# Fitting a nanobody to a helical face of acyl carrier protein

This site on a bacterial acyl carrier protein mixes exposed methionine, valine and isoleucine side chains with acidic ones. A binder has to cover the greasy surface while leaving the nearby carboxylates either water or a polar partner.

Target sequence: MTNRDKYDQVFMDCFAVPRDALNEAFVYQCVPAWDSVGHMGMIAALEDTFGIMMETDDIIEFGSYTIGVDKLKKYGVEL

Starting nanobody (VHH): DVQLVESGGGLVQPGGSLRLSCAASESISSRAVLAWYRQGPGEQRELVAVIDDRGRTKYADSVKGRFTISRDNAKNMVYLLMSNLRPEDTAVYYCNRLMDEPWGQGTQVTVSS

This is the structural model for those sequences.
């Protein structure tokens, strides 16, 4: 699996959405599952998947699917 | 209708310790993700510590090893134990659900010699 495939799989698993929902409109609370509990679950899954530890500032600033792609670059993860 | 009220702030010397408390007016869901934030003079509010529904914690790098967040779901309380305090920890501290609004009044912590 590519890094992008792994990233997408985390979102699909955490939020029960198909891949075609994952675009710039997919933002925090756009679906009921992406609340604060879902958010922390998704962050933890990304950390496990990519072997990283996200900083608190990046956690709160992770407001959308596309923002997350950019945030992961900081941790050496290219999607 | 559930209000989160911060307390326990005060003036403390560098190297000192302080325990902040956050009390809910009614029951908080055990599913809630709870956090402490702070806002220093002229600064933006920053996340300091978070504790999720499973008790997992995360801390800002500036406070790791010095601050401990905990929760007591039976008492509807969240705590922030701060040790080895430094002048840069001076801020108004806020308790809230993660990424939620509105904000309470906060509790002032001042670290000064």
């Amino acid at each position: 699996m590519t890094n992008r495939d792994k990233y997408d799989q985390v979102f699909m698993d955490c939020f029960a959405v198909p891949r075609d929902a994952l675009n710039e409109a997919f933002v925090y609370q756009c679906v009921p599952a992406w609340d604060s509990v879902g958010h922390m679950g998704m962050i933890a899954a990304l950390e496990d998947t990519f072997g990283i530890m996200m900083e608190t500032d990046d956690i709160i600033e992770f407001g959308s699917y596309t923002i997350g792609v950019d945030k992961l670059k900081k941790y050496g993860v290219e999607l | 209708d559930v209000q989160l009220v911060e307390s326990g702030g005060g003036l403390v010397q560098p190297g000192g310790s302080l325990r902040l408390s956050c009390a809910a007016s009614e029951s908080i869901s055990s599913r809630a993700v709870l956090a402490w934030y702070r806002q220093g003079p002229g600064e933006q509010r920053e996340l300091v510590a978070v504790i999720d529904d499973r008790g997992r914690t995360k801390y800002a790098d500036s406070v790791k090893g010095r601050f401990t967040i905990s929760r007591d779901n039976a008492k509807n309380m969240v705590y922030l134990l701060m040790s080895n305090l430094r002048p840069e920890d001076t801020a108004v501290y806020y308790c809230n659900r993660l990424m939620d609004e509105p904000w309470g009044q906060g509790t002032q912590v001042t670290v000064s010699s």

Numbering runs sequentially along each chain, without an antibody scheme. Every structure, gain, loss and tie described here is a computational estimate, not a measurement.

## CDR2 and its neighbours

The first mutant changes binder Arg56 to His and Leu98 to Asp. Arg56, in CDR2, grazes target Ala44, while Leu98, in CDR3, rests on target Met40. The pair scores far below the start and has no reliable binding pose. A carboxylate against methionine is plausibly costly, though either substitution could be responsible.

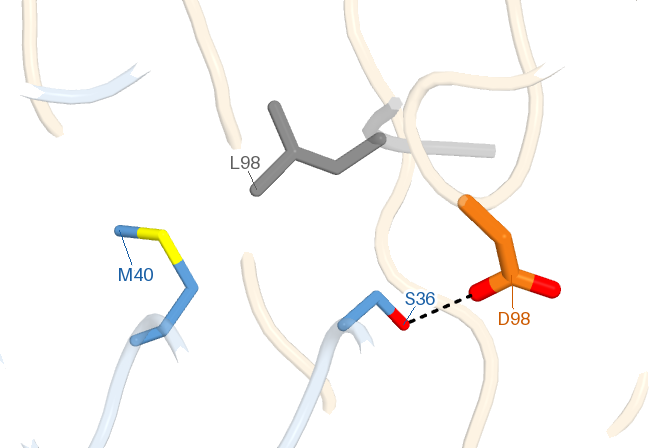
Leu98 to Asp, with the old side chain gray, the new one orange, and target Ser36 and Met40 blue. Here and below, any dashes link polar atoms that lie close in one sampled model; the discussion ignores those that don't recur across predictions.

Arg56 to Phe comes with Tyr59 to Lys, replacing light contacts with target Ala44 and Thr56, respectively. This mutant scores below the start. Phe56 finds no stable partner and Lys59 still skims Thr56, so the cost may lie in removing arginine from near the target's acids.

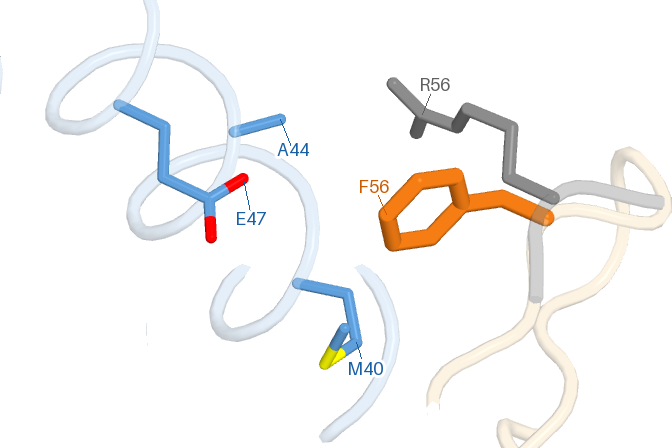
Arg56 to Phe, near target Met40, Ala44 and Glu47.

Next are Arg54 to Lys and Lys58 to Arg. Arg54 has no consistent contact, whereas Lys58 forms a salt bridge with target Glu47 and leans on Ile59. The result is about level with the start, which is retained. Arg58 preserves both interactions and adds target Met40, so the conserved charges appear to do similar work.

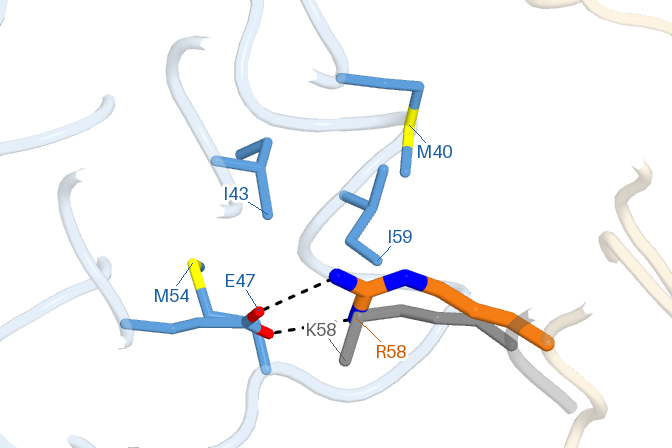
Lys58 to Arg, near target Met40, Glu47 and Ile59.

Val50 to Thr alters a CDR2 residue that only brushes target Met40. It scores far below the start, with no dependable pose. Threonine is about the size of valine, which suggests that the hydroxyl is the problem.

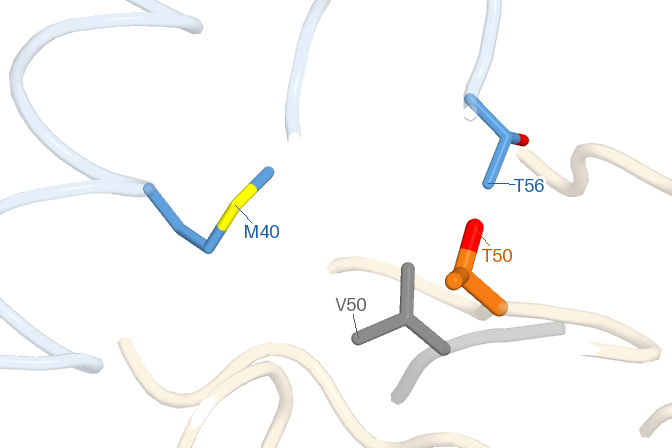
Val50 to Thr, near target Met40 and Thr56.

Thr57 to Ile changes a CDR2 residue with no persistent target contact. Scoring above the start, it becomes the best design so far. Ile57 has no regular partner either, so the contacts do not explain the gain.

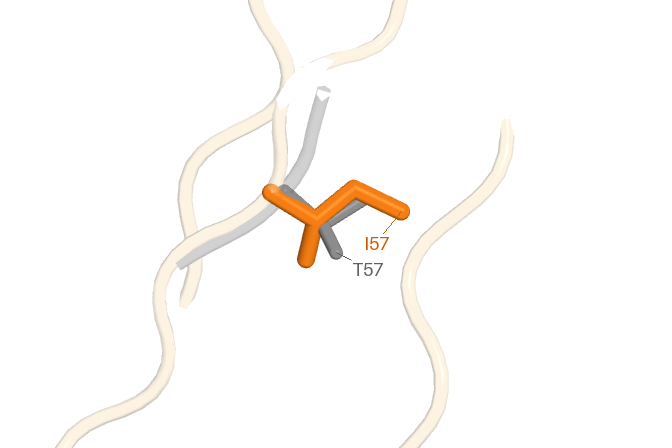
Thr57 to Ile, with no target residue close enough to draw.

On that background, Arg54 to Met joins Lys58 to His. Arg54 is unengaged, while Lys58 meets target Glu47, Ile59 and the backbone of target Met54. The mutant scores above the best design so far, and both substitutions carry forward. His58 hydrogen-bonds to Glu47 and lies against Ile59, the binder's Met54 stays unengaged, and binder Asp53 loosens from target Val37. A compact polar ring may suit this boundary between acid and hydrocarbon, but its contribution is not isolated.

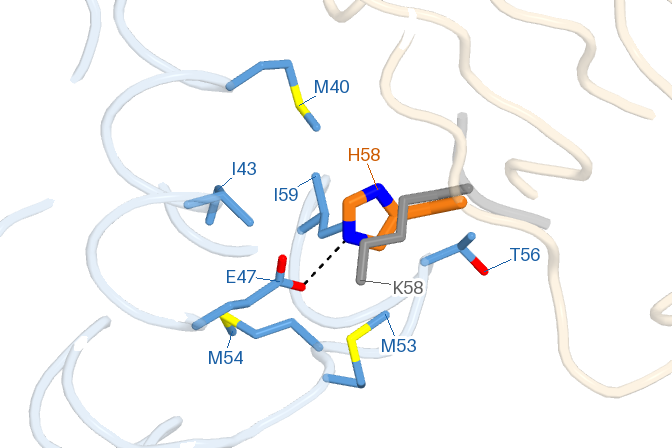
Lys58 to His, near target Glu47, Met54 and Ile59.

Arg56 to Gly removes a side chain that now sits against target Ala44. The score falls far below the best design so far, and no convincing pose emerges. Lost packing, lost charge and a more flexible loop could all contribute.

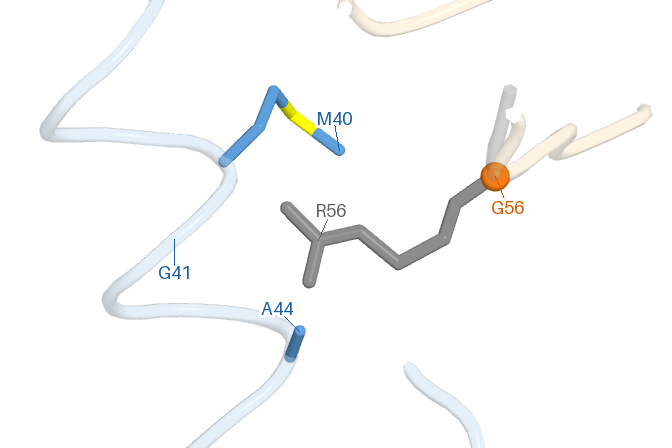
Arg56 to Gly, overlaid on the earlier pose beside target Met40, Gly41 and Ala44.

Arg56 to Ile and Tyr59 to Phe alter the same Ala44 contact and a glancing one with target Thr56. Together they score far below the best design so far, leaving the pose uncertain. Isoleucine offers hydrocarbon but may lack the necessary reach and charge; the missing tyrosine hydroxyl could also matter.

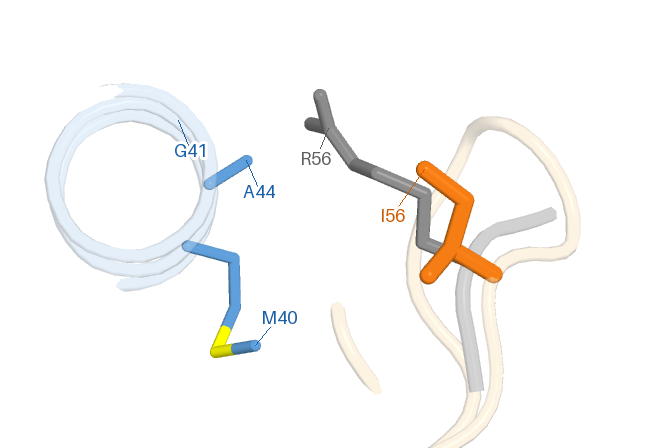
Arg56 to Ile, near target Met40, Gly41 and Ala44.

## Around target Val37 and Met40

Arg31 to Asp, in CDR1, accompanies Val50 to Asp. The original residues lightly touch target Val37 and Met40, respectively. This pair lands far below the best design so far and cannot be placed reliably. As with threonine, polarity at position 50 may be unwelcome, although the charge reversal at 31 confounds the comparison.

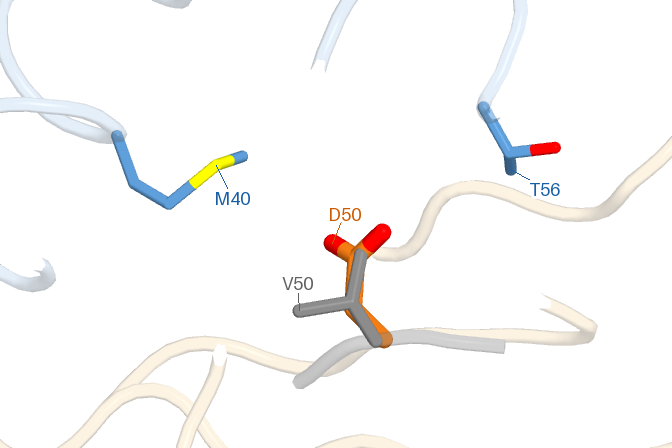
Val50 to Asp, near target Met40 and Thr56.

Arg31 to Thr and Arg56 to Gln replace the arginines beside target Val37 and Ala44. The mutant scores far below the best design so far, without a settled pose. Giving up two positive charges probably works against an acidic target.

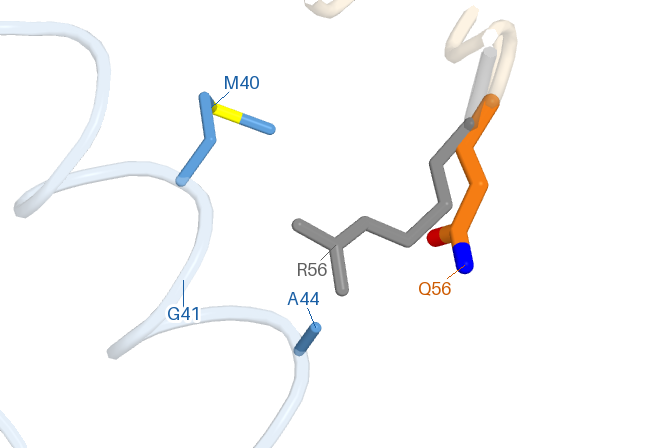
Arg56 to Gln, near target Met40, Gly41 and Ala44.

Leu98 to Ile moves the branch point of a side chain now lying against target Met40 and Ile60. Its score is far below the best design so far. Ile98 keeps both contacts and adds target Ser36. Binder Arg31 and Arg56 gain salt bridges to target Asp35 and Asp48, and binder Val33 gains a backbone hydrogen bond to Ser36. These contacts do not account for the drop; branching nearer the backbone may strain CDR3.

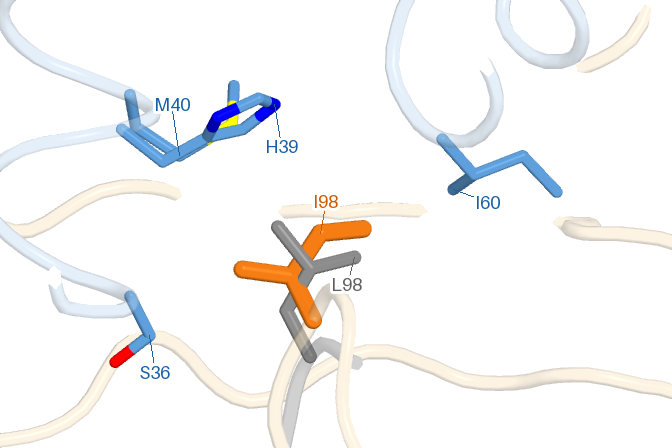
Leu98 to Ile, near target Ser36, Met40 and Ile60.

Arg31 to Pro is paired with Leu98 to Asn, affecting the light touch on target Val37 and the packing against Met40 and Ile60. The pair scores far below the best design so far, and its placement is unresolved. An amide likely suits that nonpolar patch poorly, and proline may distort CDR1.

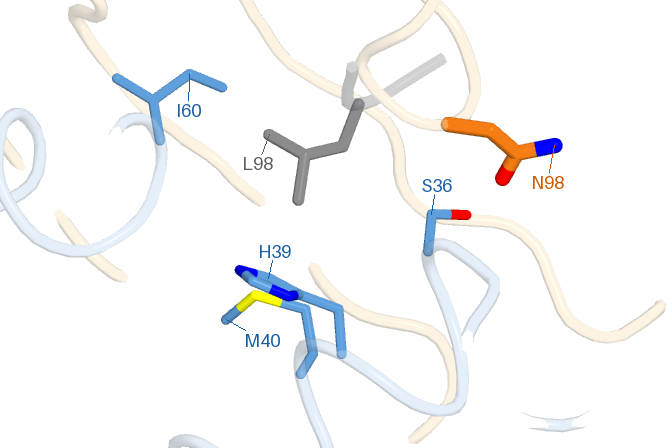
Leu98 to Asn, overlaid on the earlier pose beside target Met40 and Ile60.

Asp52 to Glu lengthens a CDR2 side chain resting on target Met40. It comes in far below the best design so far, with no trustworthy pose. Since the charge is unchanged, the extra methylene presumably crowds the site or misplaces the carboxylate.

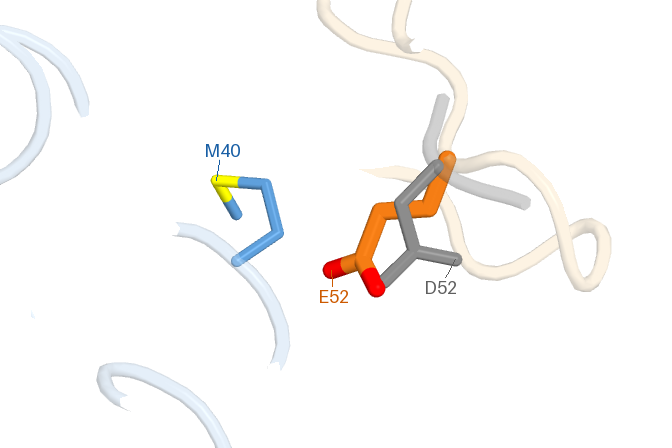
Asp52 to Glu, beside target Met40.

Val33 to Asn is combined with Tyr59 to Phe. Val33, in CDR1, covers target Ser36, Val37 and Met40, while Tyr59 grazes target Thr56. Far below the best design so far, this mutant has no well-defined pose. Asparagine may cover the helix poorly, though neither substitution is tested alone.

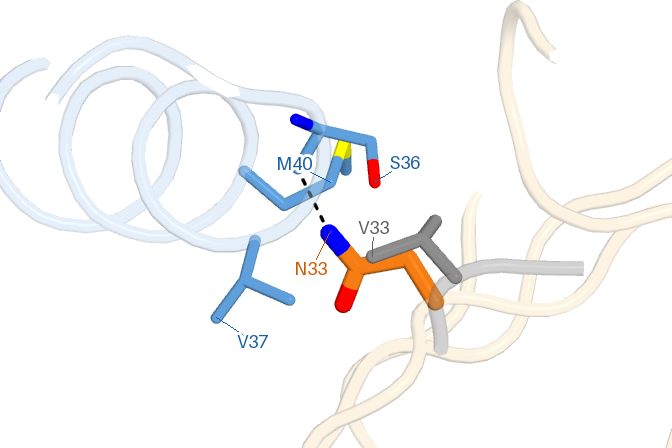
Val33 to Asn, near target Ser36, Val37 and Met40.

Val33 to Pro alters that same helix contact, alongside Met99 to Val, where methionine reaches target Tyr28, His39 and Ile60. The combination scores far below the best design so far and yields no credible pose. Valine may be too short to span those residues, and proline removes a backbone NH.

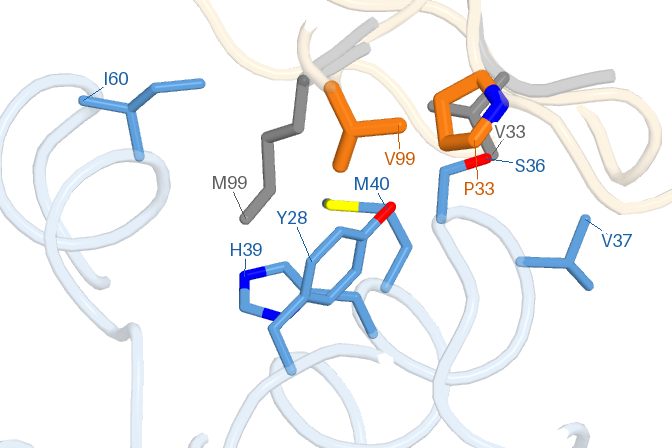
Val33 to Pro and Met99 to Val, overlaid on the earlier pose near target Tyr28, Val37, His39, Met40 and Ile60.

## The Glu47 and Ser36 sides of the target

His58 to Arg replaces the ring that hydrogen-bonds to target Glu47 and touches Ile59. It scores far below the best design so far. Arg58 forms a salt bridge with Glu47 and contacts target Met40 and Ile59, but binder Leu47 loses its backbone hydrogen bond to target Thr56, and binder Arg56 leaves target Ala44. The longer side chain may displace its neighbours, consistent with arginine earlier doing no better than lysine.

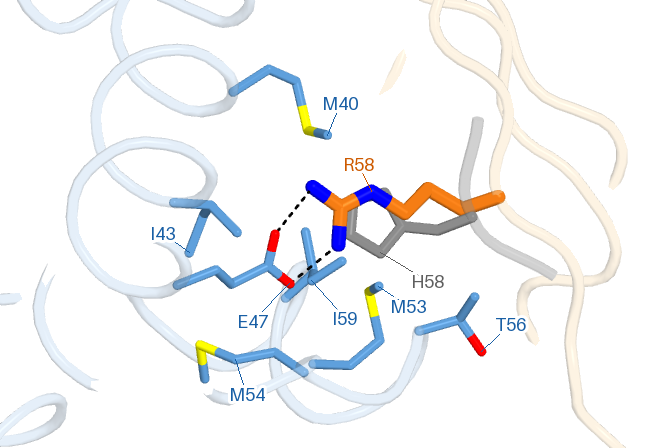
His58 to Arg, near target Met40, Glu47 and Ile59.

Asp53 to Tyr and His58 to Gln change a faint contact with target Val37 and the contacts with Glu47 and Ile59. The result sits far below the best design so far, with an uncertain pose. Glutamine may not reproduce the ring's fit, or tyrosine may be too bulky.

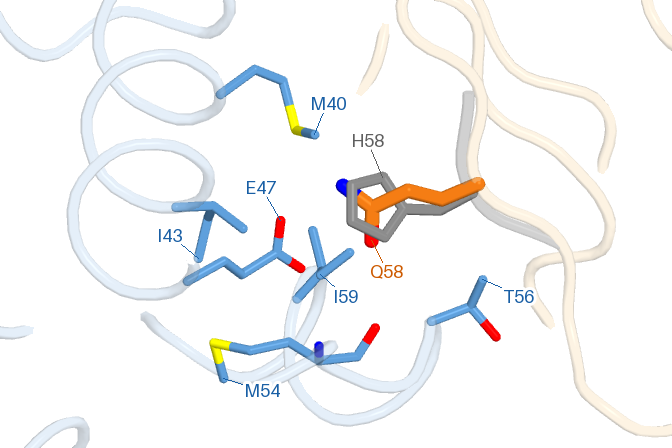
His58 to Gln, overlaid on the earlier pose beside target Glu47 and Ile59.

Tyr59 to Phe and Leu98 to Val trim residues that skim target Thr56 and cover Met40 and Ile60, respectively. They score far below the best design so far. Phe59 still skims Thr56, while Val98 touches target Ser36 and Met40 but misses Ile60. New polar contacts, including binder Arg56 with target Glu47, do not compensate. As with isoleucine, early branching at 98 may be at fault.

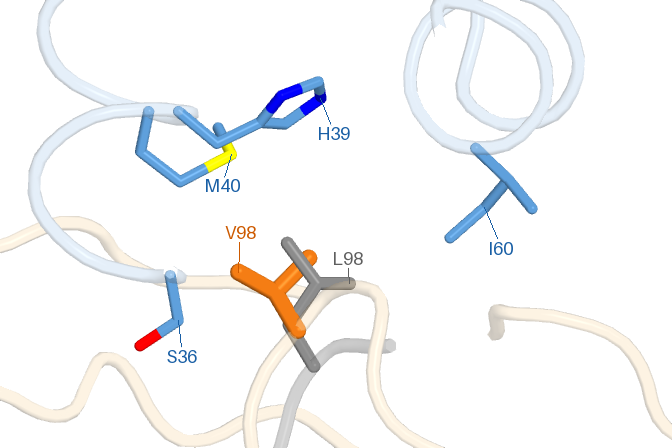
Leu98 to Val, near target Ser36, Met40 and Ile60.

Asp53 to Ser comes with Asp100 to Glu. Asp53 brushes target Val37, and Asp100, in CDR3, has no regular partner. This mutant scores above the best design so far, and both substitutions are kept. Ser53 makes no lasting contact, while Glu100 hydrogen-bonds to target Ser36. Binder Arg56 gains salt bridges to target Glu47 and Asp48, and binder His58 settles against Glu47. Binder Val33, Tyr37 and Asp52 lose their packing against target Ser36, Ile60 and Met40, respectively. Glutamate's reach, reduced negative charge in CDR2, or both may explain the gain.

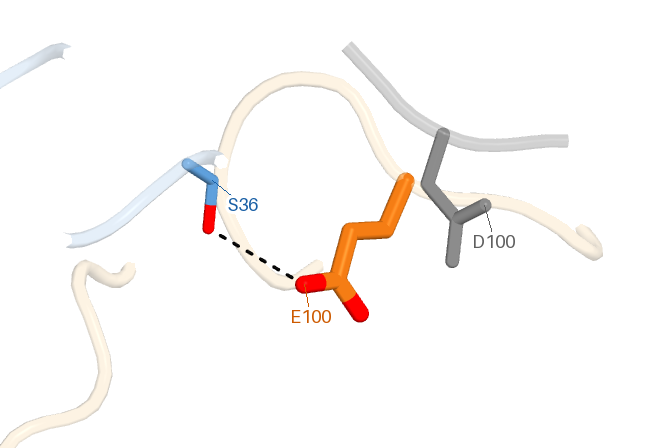
Asp100 to Glu, beside target Ser36.

## The whole interface

The best design overall carries Asp53 to Ser, Arg54 to Met, Thr57 to Ile, Lys58 to His and Asp100 to Glu. It scores far above the start, with a confidently predicted interface.

Final sequence: DVQLVESGGGLVQPGGSLRLSCAASESISSRAVLAWYRQGPGEQRELVAVIDSMGRIHYADSVKGRFTISRDNAKNMVYLLMSNLRPEDTAVYYCNRLMEEPWGQGTQVTVSS

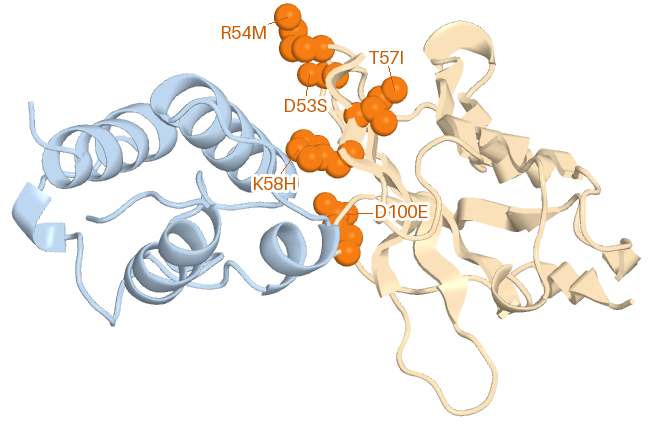
The final complex, with the target pale blue, the binder pale orange and the substituted side chains as orange spheres.

The predictions favor a closely fitted nonpolar centre: binder Val33 and Leu98 on target Met40, binder Met99 across target Tyr28, His39 and Ile60, and framework Leu47 on target Thr56 and Ile60. Around it they favor a long cation at 56 for target Glu47 and Asp48, and histidine at 58 for hydrogen bonding and packing together. Glu100, reaching target Ser36, is favored in combination with Ser53, and Ile57 helps without a direct contact.

They disfavor polar residues at 50, early branching at 98, a longer acid at 52, arginine in place of His58 and removal of Arg56. Paired substitutions also argue, less directly, against polar residues at 33 and 98. On this target, extra salt bridges alone do not ensure better predicted binding when the shape of a central side chain changes.